Client: How does a small protein grip a patch made largely of glycines, prolines and greasy side chains? My target is an allophanate hydrolase C-terminal domain-containing protein from Williamsia sp. D3.

Target: MFVVGAHLRGQPLMGQLTDKGARWAGDAATAEAYRLVALDTEPAKPGLVRDELSGTSIRGELWALSPAALGEFLGELPSPMMLGPVQLSDGRWTVGFGCDHQSVGEAVPLTATHWLER

Starting minibinder: SLNYSEEEIKEILEAALEIYEKAGVELPKGPDGESPLDAMKNFFLKNPEQFERFRKKLLAYLQ

Structure prediction before any mutation:
């Protein structure tokens, strides 16, 4: 699972991963086809929008979860949050904070390539 | 407080897993080689309130 915001190591919601037995699996980045957005949530949360023409590589972390832990994590995310497919810089696809265009209707586009540098 | 049949849970999970599989996402198996579908289904059978939240989010995501 690829995370980019509140679930990064040392960030406020890391416990939602560690409480389910998730294991940190390294630093990672998306393919050069993504833009970071700030979702219209309270507090604001990051989203990844695929943009092959103008997109960049967005940095984050990989976390390993069992299938049961993934199901639990998906059930705990607040609406409208849902994890979608995200392509990594090595070409692999993983579950991450990807969004479709419908989910980003009120999202604020960012120029930063890391949530904490925004 | 919510009652979901095993079949209803499976249908929702198949829809979610199809999104990931179509993109080429490889989901991990459970500790005993259990399929991702079966592992998630068994968790949600025991946790119907968490399943309802998951179901609502998935259906909203698909709109």
């Amino acid at each position: 699972m690829f995370v980019v915001g509140a679930h990064l190591r040392g960030q406020p919601l890391m416990g939602q991963l560690t409480d389910k037995g998730a294991r940190w699996a390294g630093d990672a980045a998306t393919a050069e086809a993504y833009r970071l957005v700030a979702l219209d949530t309270e507090p604001a949360k990051p989203g990844l929008v695929r943009d092959e023409l103008s997109g960049t590589s967005i940095r984050g972390e990989l976390w390993a979860l069992s299938p049961a832990a993934l199901g639990e994590f998906l059930g705990e995310l607040p609406s409208p949050m849902m994890l979608g497919p995200v392509q990594l810089s090595d070409g692999r696809w993983t579950v991450g904070f990807g969004c479709d265009h419908q989910s980003v209707g009120e999202a604020v586009p960012l120029t930063a390539t890391h949530w904490l540098e925004r | 407080s919510l009652n979901y049949s095993e079949e209803e849970i499976k249908e929702i999970l198949e829809a979610a897993l199809e999104i990931y599989e179509k993109a080429g996402v490889e989901l991990p198996k459970g500790p005993d080689g259990e399929s991702p579908l079966d592992a998630m289904k068994n968790f949600f059978l025991k946790n119907p309130e968490q399943f309802e939240r998951f179901r609502k989010k998935l259906l909203a995501y698909l709109q």

Consultant: Such a patch offers few polar side chains, leaving mostly shape and exposed backbone to recognize. Every structure here, and every gain, loss or tie, is a computational estimate, not a measurement. Each variant mutates the baseline, meaning the best binder so far.

Client: Tell me whether Lys29Gln/Gln50Glu/Gln63Asn affects binding. Lys29, in a loop, grazes target Pro67; Gln50, in helix 3, grazes target Glu72 and Gly75; terminal Gln63 has no steady contact.

Consultant: It seems to: predicted binding weakens, and the pose becomes uncertain. Glu50 may repel the target's Glu72, though the three effects can't be separated.

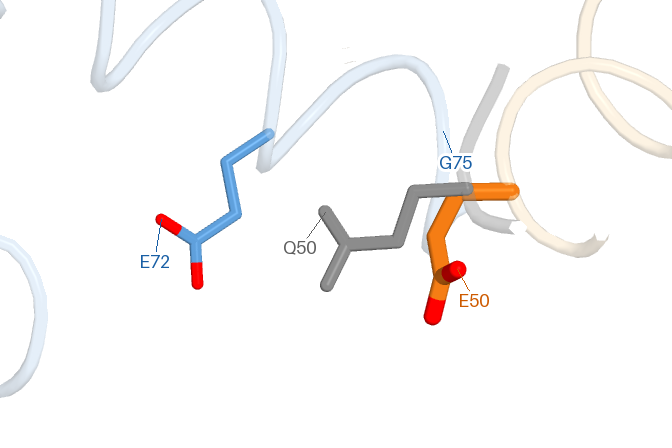
Gln50Glu beside Glu72 and Gly75, with the old side chain gray, the new one orange and target residues blue. Only one of the repeated predictions is pictured each time, with dashes for its possible hydrogen bonds; the description keeps to bonds found in a majority of the models.

Client: If the binder carried Tyr20Val/Ala23Tyr/Tyr61Ile, would binding get stronger? In helix 1, Tyr20 hydrogen-bonds to the target's Leu83 backbone and meets its Gly84, Pro85 and Val95, while Ala23 touches its Pro85 and Trp93. Tyr61, in helix 3, rests on target Met82.

Consultant: No, it is predicted to weaken sharply, with no reliable pose. Crowding at 23 or lost aromatic packing could be responsible.

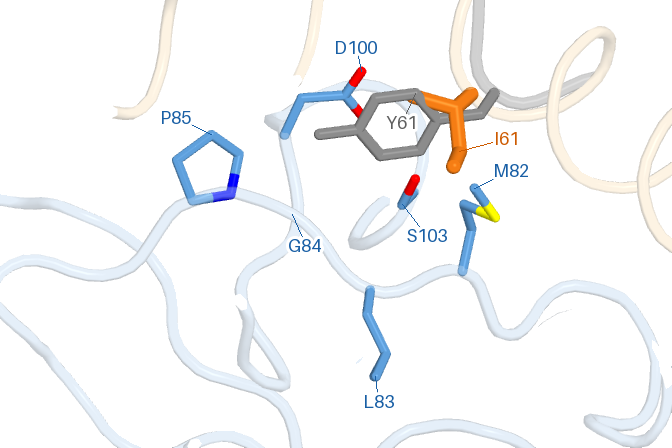
Tyr61Ile, overlaid on the earlier pose, near target Met82, Leu83 and Pro85.

Client: Could you check whether Pro28Phe gives the target a stronger partner? This loop proline lies against target Pro67.

Consultant: A weaker one, by prediction, and its placement is unclear. Proline's rigidity may shape the loop in a way bulky phenylalanine cannot.

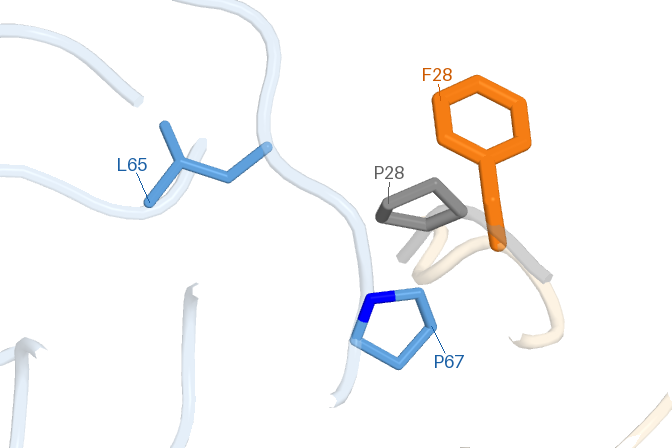
Pro28Phe near target Leu65 and Pro67.

Client: Rate Arg53Met/Leu58Phe for affinity. Both sit in helix 3, where Arg53 hydrogen-bonds to the target's Gly75 backbone and Leu58 touches its Met82.

Consultant: Negative, most likely, with no dependable pose predicted. Methionine's side chain cannot donate that hydrogen bond, and phenylalanine may crowd its neighbors; either could matter.

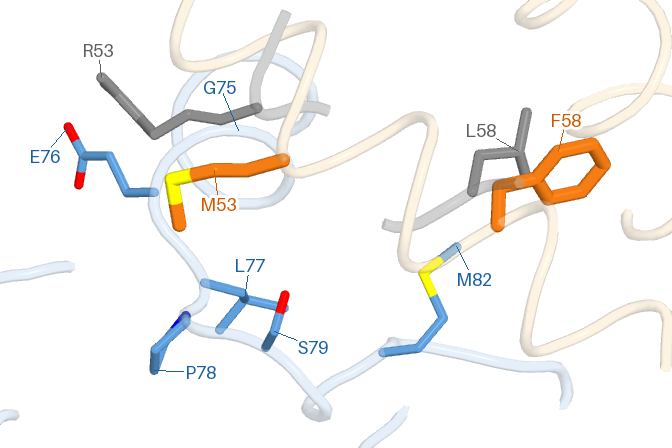
Arg53Met/Leu58Phe near target Gly75, Leu77 and Met82.

Client: With Phe44Tyr, does the binder become less sticky? Phe44, in helix 2, covers target Gly71.

Consultant: Yes, less sticky in the prediction, and the pose is unresolved. Glycine lets a ring approach closely, perhaps leaving no room or partner for an added hydroxyl.

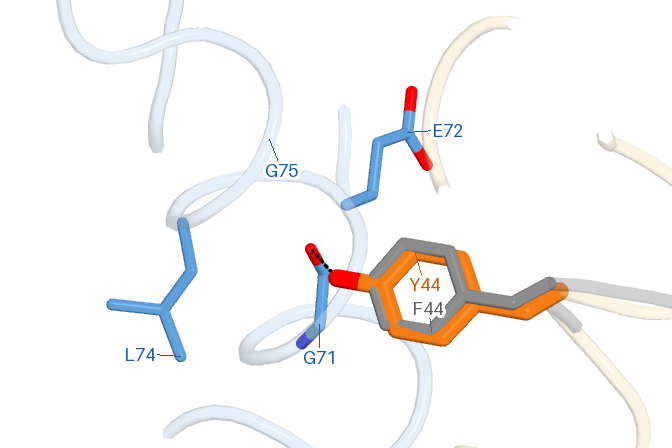
Phe44Tyr near target Gly71, Glu72 and Leu74.

Client: Does Ala39Ile strengthen the hold? Ala39, also in helix 2, touches target Pro67.

Consultant: No, modelled binding gets weaker and no clear arrangement emerges. A branched side chain probably overfills a space suited to a methyl group.

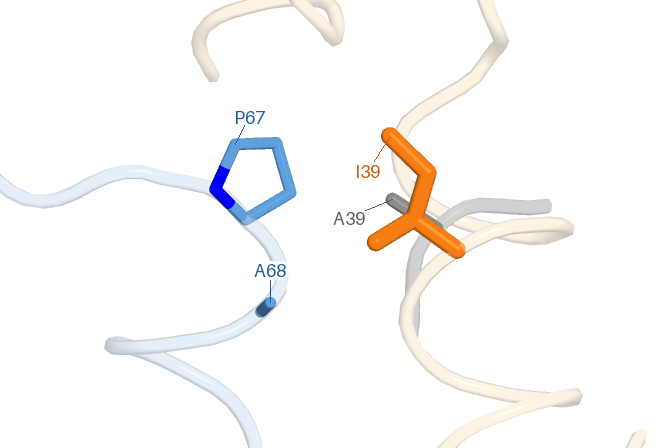
Ala39Ile beside target Pro67 and Ala68.

Client: Tell me whether Val25Met affects binding. This loop valine nestles against target Pro85, Trp93 and Thr94.

Consultant: It seems to: predicted binding weakens greatly, leaving the pose in doubt. Methionine is also hydrophobic, so its length and flexibility are the likelier problems.

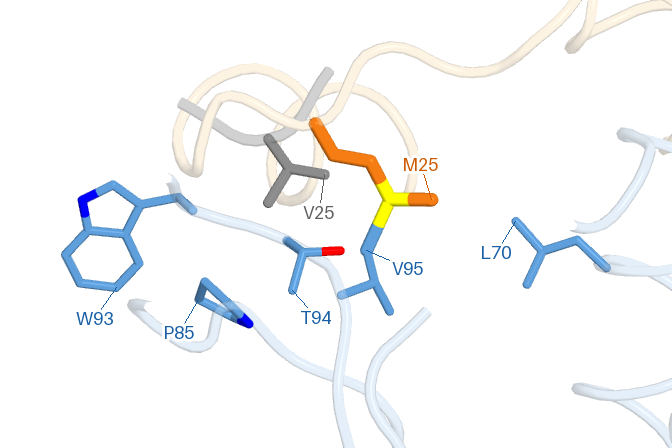
Val25Met near target Pro85, Trp93 and Thr94.

Client: If the binder carried Tyr61Met, replacing the ring on target Met82, would binding get stronger?

Consultant: No, it is expected to weaken, and its position cannot be pinned down. A broad ring may cover this surface better than a thin chain.

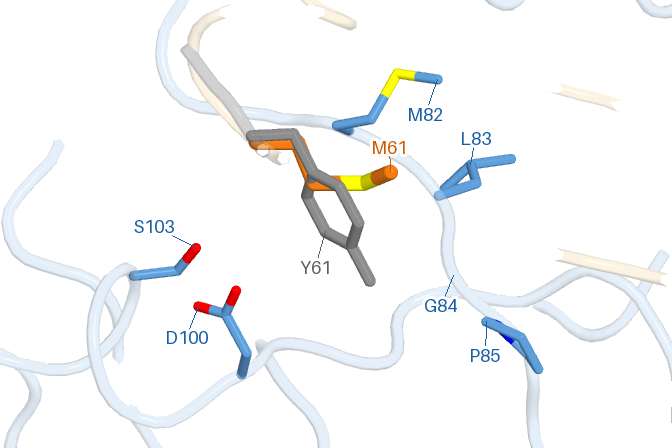
Tyr61Met, overlaid on the earlier pose, near target Met82 and Leu83.

Client: Could you check whether Lys29Leu makes a stronger partner? That lysine only brushes target Pro67.

Consultant: Yes, a stronger predicted partner, and it becomes the baseline. Leucine also just skims Pro67, so contacts don't explain the gain.

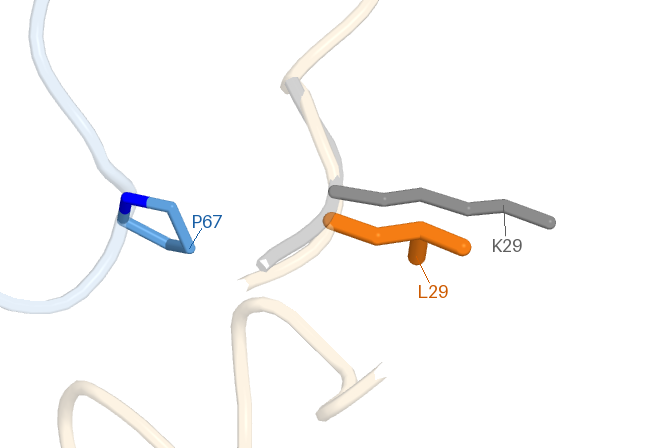
Lys29Leu beside target Pro67.

Client: Rate Lys10Glu/Gln50Lys. Lys10, in helix 1, has no steady target contact; Gln50 now leans on target Gly75.

Consultant: Positive, most likely, so both carry forward on that prediction. Lys50 packs against target Glu72 and forms a salt bridge with it, a plausible cause, though Glu10, still out of contact, could contribute. Binder Met40, Phe43 and Arg53 gain packing on target Pro67, Ala68 and Gly75 respectively, while binder Ala23, Leu27 and Ala39 lose it on target Trp93, Leu70 and Ala68.

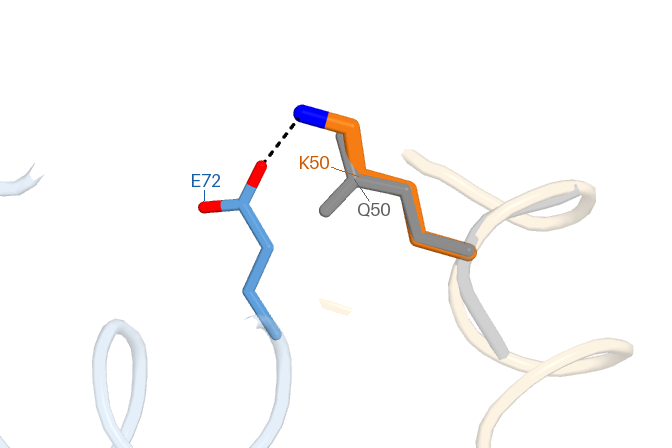
Gln50Lys beside target Glu72, with the old binder overlaid on the new pose.

Client: With Lys50Glu, replacing the lysine paired with target Glu72, is the binder less sticky?

Consultant: Yes, far less by prediction, with no trustworthy pose. Attraction presumably turns into repulsion, which fits the earlier variant containing Glu50.

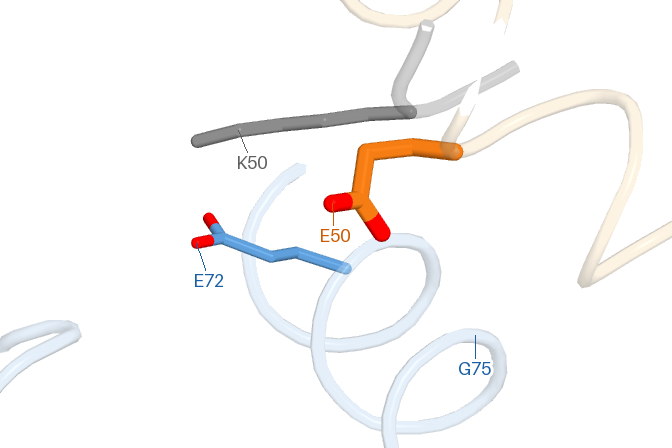
Lys50Glu near target Glu72 and Gly75.

Client: Does Val25Lys strengthen the hold? Valine there meets target Pro85, Trp93 and Thr94.

Consultant: No, computed binding gets much weaker. Lys25 makes no steady contact, although binder Tyr20 gains packing on target Leu83. Like methionine, lysine is probably too long for this niche, and its charge would be costly to bury.

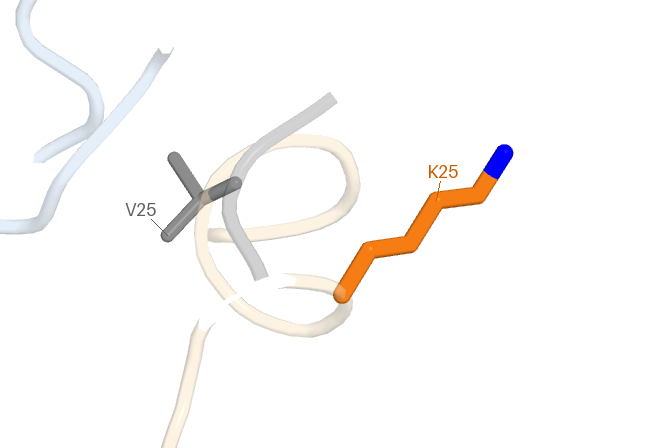
Val25Lys, with the old binder overlaid on the new pose and no target residue close enough to draw.

Client: Tell me whether Tyr20Ile/Leu37Phe/Met40Leu affects binding. Tyr20 bonds to the target's Leu83 backbone and touches its Gly84, Pro85 and Val95. In helix 2, Leu37 has no steady contact and Met40 touches target Pro67.

Consultant: It seems to: predicted binding improves, and all three join the baseline. Ile20 and Phe37 make no steady contact, while Leu40 keeps target Pro67. Binder Tyr61 now hydrogen-bonds to the target's Leu83 backbone and reaches its Leu74; binder Lys57 loses packing on target Leu77 and Met82 and a bond to the Met81 backbone. Tyr61 may be taking over Tyr20's role, but no single mutation can be credited.

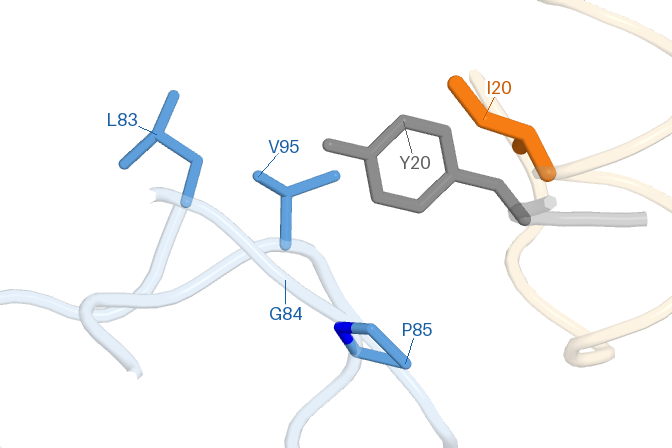
Tyr20Ile near target Leu83, Gly84, Pro85 and Val95.

Client: If the binder carried Gly30Asn, would binding get stronger? This loop glycine lightly brushes target Pro67.

Consultant: No, it is predicted to weaken severely, without a settled pose. The loop may need glycine's backbone freedom, or lack room for a side chain.

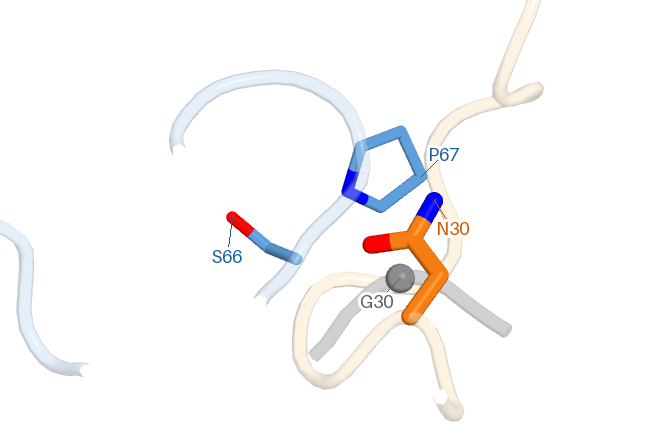
Gly30Asn near target Ser66 and Pro67.

Client: Could you check whether Leu2Pro makes a stronger partner? Leu2, in the N-terminal tail, has no steady target contact.

Consultant: Yes, a stronger one as modelled, so it enters the baseline. Proline makes no steady contact either, leaving the gain unexplained by the interface.

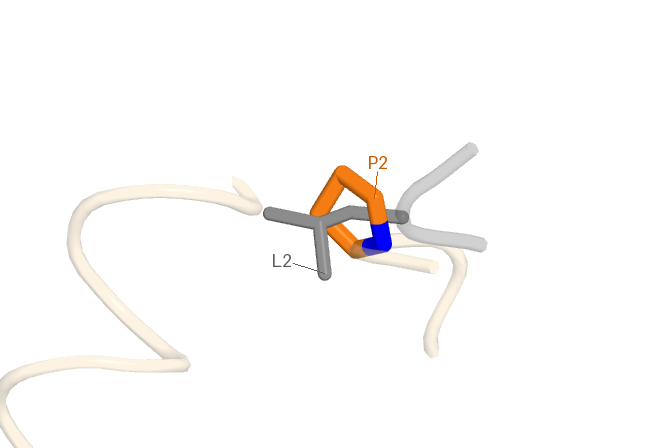
Leu2Pro, with no target residue close enough to draw.

Client: Rate Ala23His/Arg53Glu. Ala23 sits against target Pro85, and Arg53 against target Gly75.

Consultant: Strongly negative, most likely, and the predicted pose is unreliable. Histidine may crowd Pro85, and glutamate may be repelled by the target's Glu72 and Glu76. Neither position is varied alone, so the cause stays open.

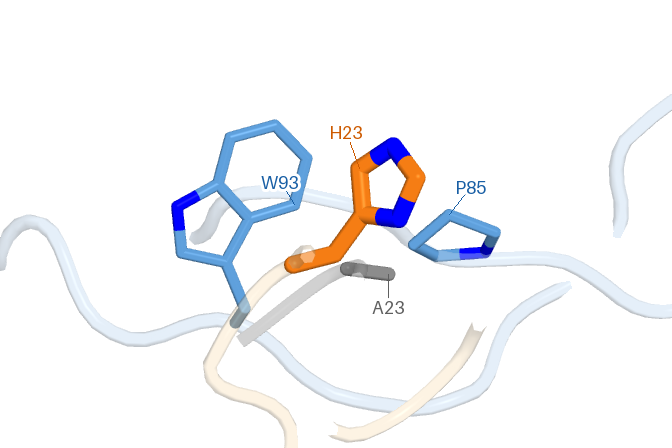
Ala23His near target Pro85 and Trp93.

Client: Which design is best overall?

Consultant: The one carrying Leu2Pro/Lys10Glu/Tyr20Ile/Lys29Leu/Leu37Phe/Met40Leu/Gln50Lys. It is predicted to bind far better than the start, with a well-defined modelled interface.

Final binder: SPNYSEEEIEEILEAALEIIEKAGVELPLGPDGESPFDALKNFFLKNPEKFERFRKKLLAYLQ

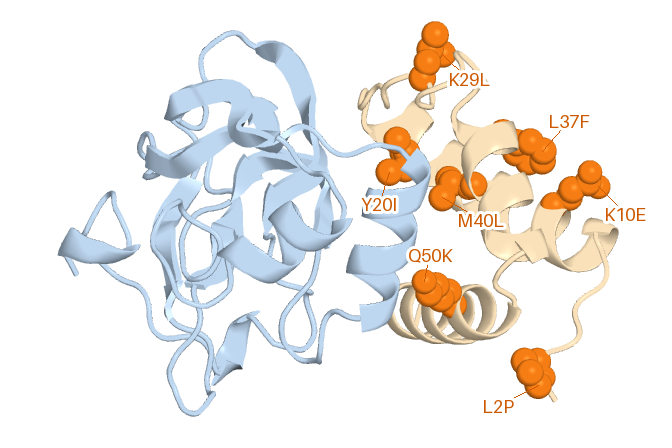
The final complex, with the target pale blue, the binder pale orange and side chains that differ from the start as orange spheres.

Client: So what does this target want from a binder?

Consultant: The predictions favor close-fitting nonpolar side chains. Binder Ala23 and compact Val25 meet target Pro85, with Val25 also reaching Trp93 and Thr94. Binder Pro36, Ala39 and Leu40 surround target Pro67. Binder Phe43, Phe44 and Phe54 cover the target helix from Ala68 to Leu74, and binder Arg53 rests on its Gly75.

They also favor a few polar anchors: binder Lys50 paired with target Glu72, Lys57 bonded to the target's Leu77 backbone, and Tyr61 bonded to its Leu83 backbone while packing on its Leu74 and Met82.

They disfavor negative charge at binder position 50, long side chains at 25, extra bulk at 39, a hydroxyl at 44, losing the ring at 61, and replacing loop residues Pro28 or Gly30 with larger ones. Enlarging Ala23 or replacing Arg53 also looks risky, though that evidence comes only from combined mutations.